# Shaping a minibinder for an Xcc1710-like protein

A phenylalanine followed by three prolines marks the binding site on this target, an Xcc1710-like domain-containing protein from Pseudomonadota. Beside that loop lies a helix presenting leucine, alanine and methionine, with an arginine and a glutamate nearby.

Target sequence: MRAKRRPVNVDRRTFVKIHLDTGDGRRLIRGYDPGRLRIDDLVYEHSVILMPDEVVPDWRPRHFGELDATSLAELAAGSPEIILLGTGGVLRFPPPAWLAPFMQARIGVECMDTAAACRTYNLLMSEGRRVAAGLLLADPPP

Starting minibinder, 72 residues: QEDPSAYPAFYRIYEYFRRQGDPEEAFERALRLYERLERAGPEDKERILALLRTFGQRDPRRFVEEVEAILA

The binder's first helix covers the target's Phe93 to Pro96 loop, and its second meets target Leu99, Ala100 and Met103. All structures and binding changes here are computed, not measured, and reflect how a model rates each predicted interface. Each design is built on and compared with the best so far, called the reference.

## Glutamate in place of Pro23

Q: Binder Pro23, at the start of the second helix, only grazes target Met103. What does glutamate do here?

A: The design scores far below the reference and is dropped. The model cannot place it on the target with confidence. Proline may help set the turn between the helices, or a charge may sit poorly beside the methionine.

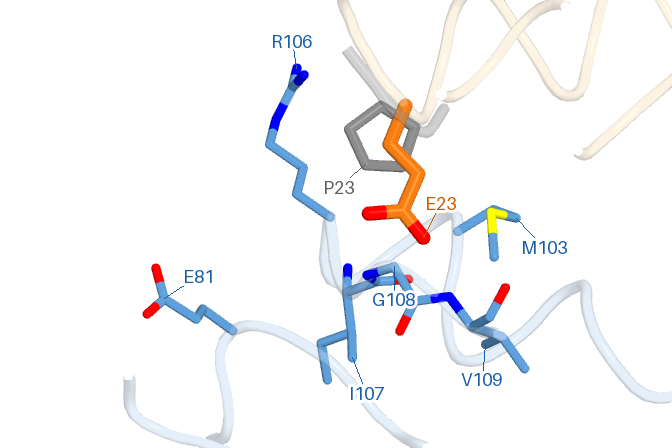
Glutamate (orange) in place of Pro23 (gray), laid onto the earlier pose, with target residues including Met103, Arg106 and Gly108 in blue. Throughout, dashed lines are the polar contacts of just the one model drawn; the text follows the consensus of the predictions, so the two can differ.

## Valine in place of Glu24, tyrosine in place of Glu28

Q: In the binder's second helix, Glu24 touches target Met103 and forms a salt bridge with Arg106, while Glu28 has no lasting contact. How do valine at 24 and tyrosine at 28 fare?

A: The pair outperforms the reference in silico, and both edits are carried forward. Val24 rests against Met103 and Arg106, and Tyr28 finds no steady partner. A compact nonpolar group may suit the methionine and the arginine's hydrocarbon stem, although neither edit can be credited alone.

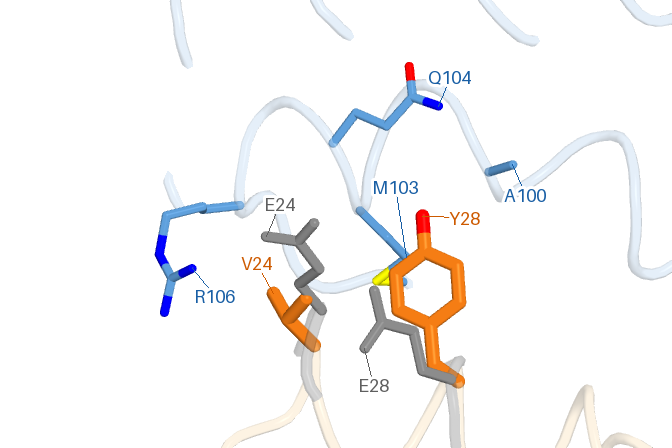
Valine in place of Glu24 and tyrosine in place of Glu28, with target Ala100, Met103, Gln104 and Arg106.

## Phenylalanine in place of Tyr11, glutamate in place of Tyr28

Q: Tyr11, in the binder's first helix, contacts target Phe93, Pro94, Leu99 and Cys111 and hydrogen-bonds to the Pro94 backbone. What if it becomes phenylalanine while the unengaged Tyr28 reverts to glutamate?

A: The edits are expected to hurt and are not kept. The binder shifts: Phe11 loses steady contact, Glu28 brushes target Gln104, and binder Leu31 meets target Pro96 and Ala97 as binder Tyr7 and Pro8 lose loop contacts. The missing hydroxyl may have helped hold the pose, but the second edit could also contribute.

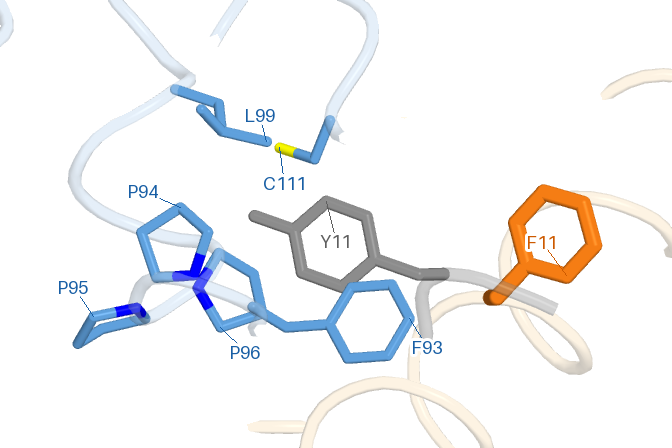
Phenylalanine in place of Tyr11, with target Phe93 to Pro96, Leu99 and Cys111.

## Tryptophan in place of Tyr7

Q: Binder Tyr7, in the first helix, lies along target Phe93, Pro94, Pro95 and Pro96. What comes of tryptophan here?

A: It scores below the reference, so tyrosine stays. Trp7 touches the same residues, and the contacts do not explain the drop.

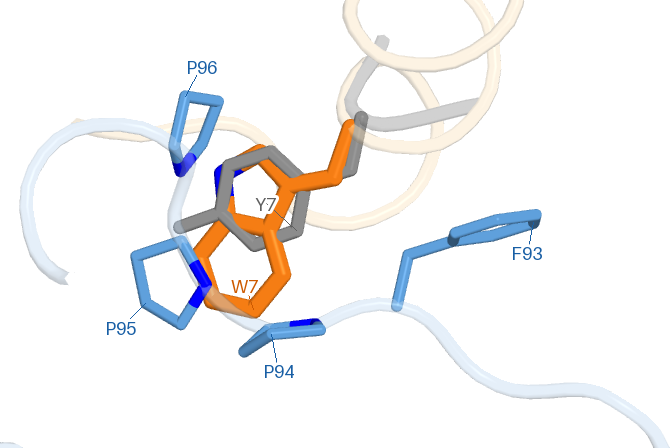
Tryptophan in place of Tyr7, with target Phe93 to Pro96.

## Isoleucine in place of Phe27

Q: From the binder's second helix, Phe27 presses against target Leu99, Ala100 and Met103. How does isoleucine compare?

A: The edit is predicted to diminish binding and is set aside. Ile27 reaches only Met103, although binder Phe10 picks up Leu99. The shorter, branched side chain probably cannot span this patch as a phenyl ring does.

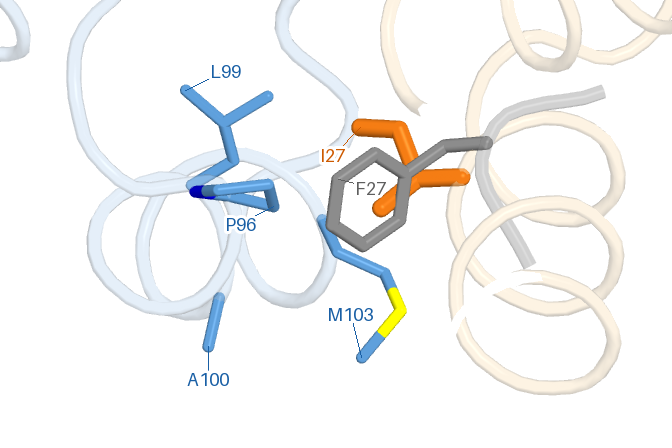
Isoleucine in place of Phe27, with target Pro96, Leu99, Ala100 and Met103.

## Leucine in place of Phe10, serine in place of Asp22

Q: Binder Phe10, in the first helix, sits on target Pro96, and Asp22, in the binder's connecting loop, forms a salt bridge with target Arg106. What follows from leucine at 10 and serine at 22?

A: This design underperforms badly in silico, and both edits are discarded. No reliable pose emerges. Losing a ring against proline, losing the charge pair, or both could be responsible.

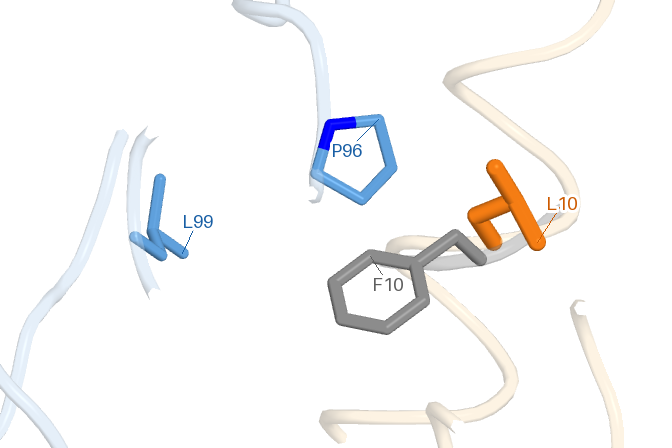
Leucine in place of Phe10, laid onto the earlier pose, with target Pro96 and Leu99.

## Glutamate in place of Pro8

Q: Binder Pro8, early in the first helix, leans on target Phe93. What is the effect of glutamate?

A: It is predicted to boost binding and joins the reference. Glu8 still leans on Phe93, so the contacts offer no clear explanation. Glutamate may suit the helix better while its methylene groups continue to cover the ring.

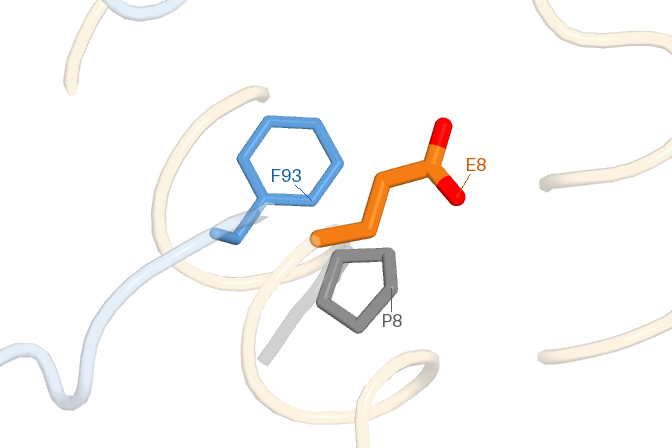
Glutamate in place of Pro8, with target Phe93.

## Serine in place of Tyr7, phenylalanine in place of Tyr11

Q: Binder Tyr7 spans target Phe93 to Pro96, and Tyr11 hydrogen-bonds to the Pro94 backbone amid Phe93, Leu99 and Cys111. What happens with serine at 7 and phenylalanine at 11?

A: The design scores below the reference, which keeps both tyrosines. Ser7 touches only Phe93, while Phe11 retains its neighbors but lacks the hydrogen bond. Both losses plausibly matter, though their shares cannot be separated.

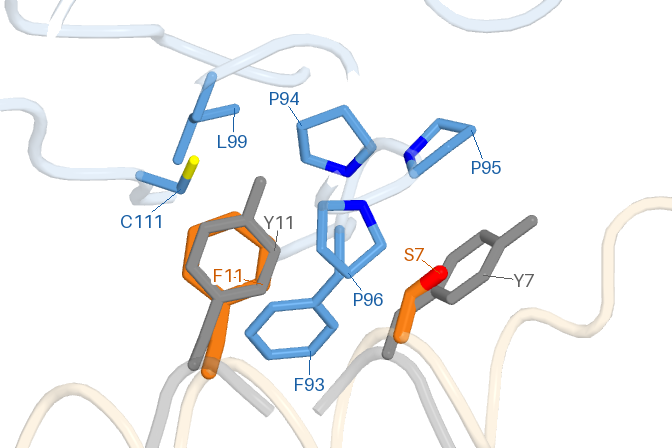
Serine in place of Tyr7 and phenylalanine in place of Tyr11, with target Phe93 to Pro96, Leu99 and Cys111.

## Arginine in place of Phe10

Q: In the current reference, binder Phe10 contacts target Pro96 and Leu99. How does arginine fare there?

A: It is expected to hurt greatly and is rejected. The model finds no convincing placement for the binder. A flexible, charged side chain is probably a poor substitute for a ring on this nonpolar surface.

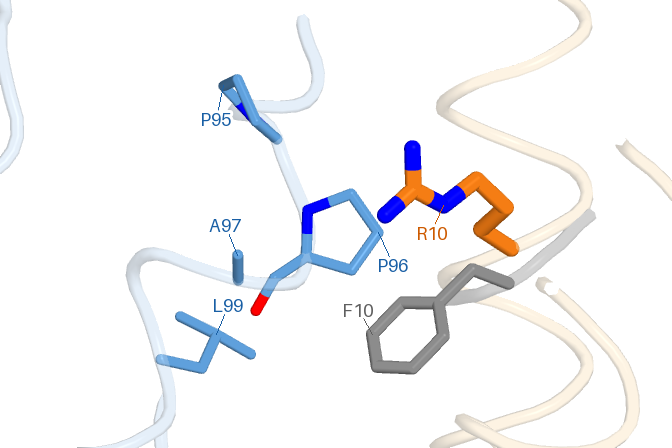
Arginine in place of Phe10, laid onto the earlier pose, with target Pro95, Pro96, Ala97 and Leu99.

## Aspartate in place of Glu8, glutamine in place of Phe27

Q: Binder Glu8 touches target Phe93, and Phe27 now rests on target Leu99 and Met103. What do aspartate at 8 and glutamine at 27 bring?

A: Predicted binding diminishes sharply, and neither edit survives. The pose becomes uncertain. Glutamine puts a polar amide at a greasy patch, and aspartate favors helices less than glutamate, so either could be at fault.

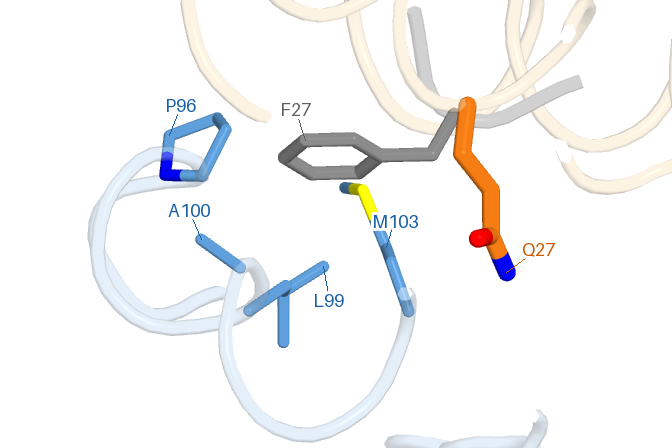
Glutamine in place of Phe27, with target Pro96, Leu99, Ala100 and Met103.

## Tryptophan in place of Val24

Q: Binder Val24 nestles against target Met103 and Arg106. What if it becomes tryptophan?

A: The design underperforms in silico, and valine remains. Trp24 keeps Met103 and reaches target Ala100 and Gln104 but leaves Arg106. The bulky ring seems to settle elsewhere, and its new contacts apparently do not make up for valine's fit.

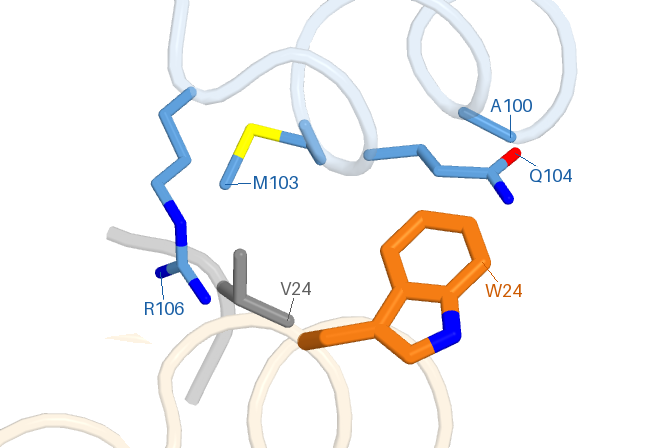
Tryptophan in place of Val24, with target Ala100, Met103, Gln104 and Arg106.

## Leucine in place of Glu8, tryptophan in place of Phe27

Q: With binder Glu8 on target Phe93 and Phe27 on target Leu99 and Met103, how do leucine at 8 and tryptophan at 27 compare?

A: Together they score far below the reference and are dropped. Leu8 holds Phe93 and Trp27 covers Leu99, Ala100 and Met103, but binder Tyr11 loses target Cys111. Added bulk may unseat the first helix a little, though these modest contact changes hardly explain so large a fall.

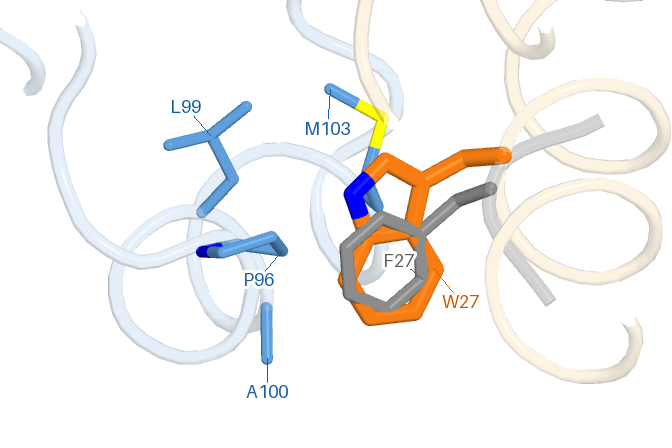
Tryptophan in place of Phe27, with target Pro96, Leu99, Ala100 and Met103.

## Threonine in place of Tyr11, arginine in place of Tyr14

Q: Binder Tyr11 contacts target Phe93, Pro94, Leu99 and Cys111, with its backbone hydrogen bond to Pro94, and Tyr14, one turn along, touches target Met103. What results from threonine at 11 and arginine at 14?

A: The design scores about level with the reference, which stays unchanged. The pose shifts: Thr11 has no steady contact, Arg14 keeps Met103, and binder Tyr7 and Glu8 lose loop contacts. Binder Gln1 now touches target Phe64 and Arg92, hydrogen-bonding to the latter. This different arrangement may offset the losses, so Tyr11 could still matter in the original pose.

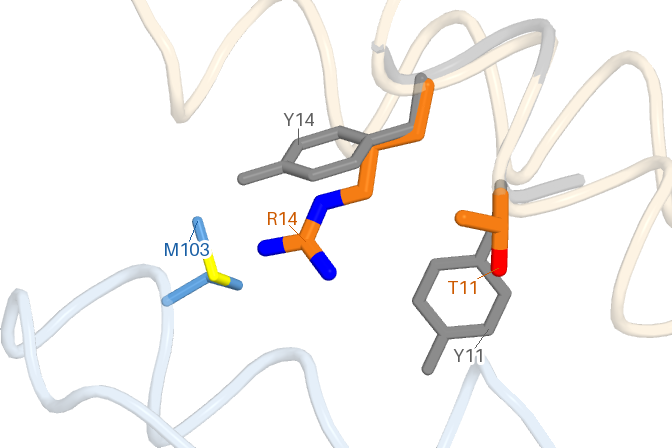
Threonine in place of Tyr11 and arginine in place of Tyr14, with the old binder laid onto the new pose beside target Met103.

## Leucine in place of Tyr7

Q: Binder Tyr7 still stretches from target Phe93 to Pro96. What does leucine do there?

A: It is predicted to diminish binding greatly and is not adopted. Leu7 touches Phe93 and Pro96 but misses Pro94 and Pro95 between them. A flat aromatic face likely follows the proline rings better than a branched chain.

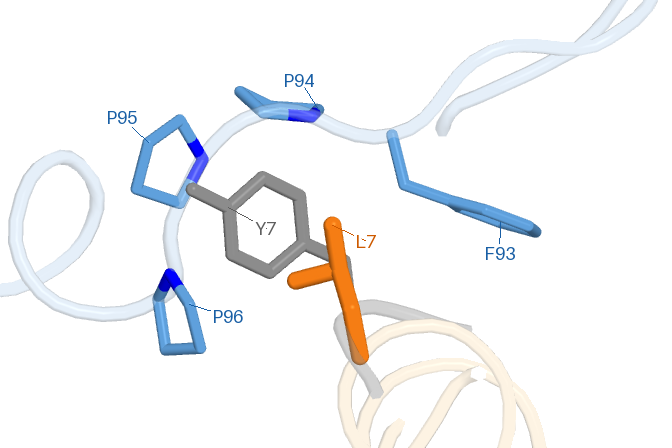
Leucine in place of Tyr7, with target Phe93 to Pro96.

## Tyrosine in place of Phe27

Q: Binder Phe27 lies against target Leu99 and Met103. What changes with tyrosine?

A: The design outperforms the reference in silico and replaces it. Tyr27 contacts Leu99, Ala100 and Met103 and hydrogen-bonds to the backbone of target Pro96. The gain probably comes from keeping the ring's fit while offering a hydroxyl to a backbone carbonyl.

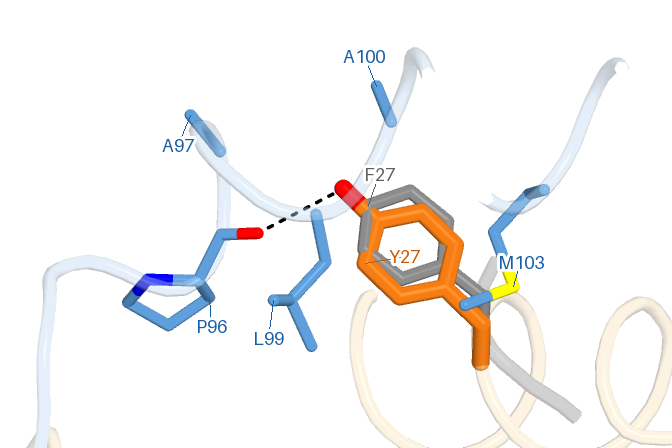
Tyrosine in place of Phe27, with target Pro96, Ala97, Leu99, Ala100 and Met103.

## Histidine in place of Tyr7

Q: How does histidine compare with binder Tyr7, which covers target Phe93 and the three prolines?

A: Predicted binding is essentially unchanged, and tyrosine is retained. His7 covers the same stretch and hydrogen-bonds to the Phe93 backbone, while binder Glu2 gains target Pro95. A smaller aromatic ring with a polar contact appears to serve about as well.

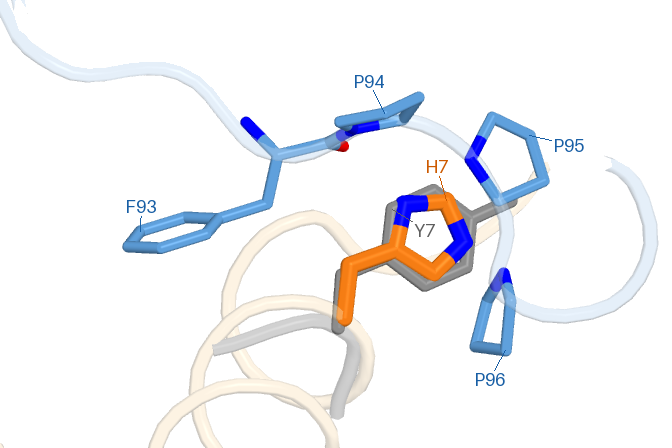
Histidine in place of Tyr7, with target Phe93 to Pro96.

## Valine in place of Asp22

Q: Asp22, in the binder's loop, pairs with the positive charge of target Arg106. What if valine takes its place?

A: The edit is expected to hurt, so aspartate stays. Val22 makes no lasting target contact. The lost salt bridge is the likely cause, although valine may also suit the loop less well.

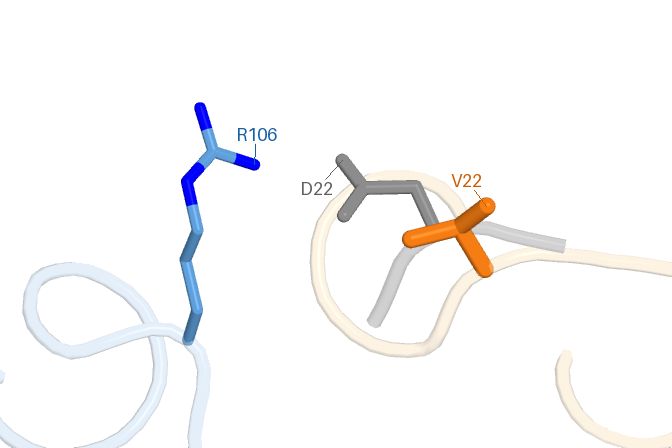
Valine in place of Asp22, with target Arg106.

## The best design

The best design carries glutamate in place of Pro8, valine in place of Glu24, and tyrosines in place of Phe27 and Glu28. It scores far above the start, and its interface is predicted with confidence.

Final sequence: QEDPSAYEAFYRIYEYFRRQGDPVEAYYRALRLYERLERAGPEDKERILALLRTFGQRDPRRFVEEVEAILA

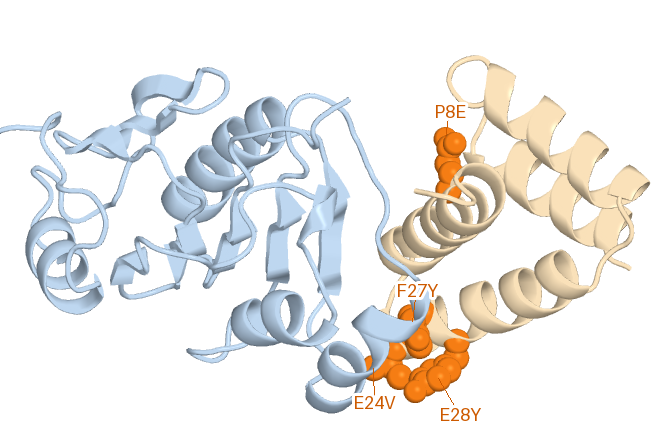
The whole final complex, with the target pale blue, the binder pale orange and the side chains that differ from the start as orange spheres.

## What this target wants from a binder

The predictions favor medium-sized aromatic rings over the target's proline loop and neighboring helix. On the binder, that means tyrosine or histidine at 7, phenylalanine at 10, and tyrosines at 11 and 27, whose hydroxyls reach the backbone of target Pro94 and Pro96 respectively.

Around this core, they favor binder glutamate at 8, proline at 23, aspartate at 22 opposite target Arg106, and compact valine at 24, whose gain comes together with Tyr28. The final model also has binder Tyr14 on target Met103 and hydrogen-bonded to the Val109 backbone, and binder Arg18 paired with target Glu110, though neither is tested alone.

The predictions argue against tryptophan at 7 or 24, branched aliphatic chains at 7 or 27, arginine at 10, glutamate at 23 and valine at 22. Leucine at 10, phenylalanine at 11, and glutamine or tryptophan at 27 also look unfavorable, but that evidence comes only from paired edits.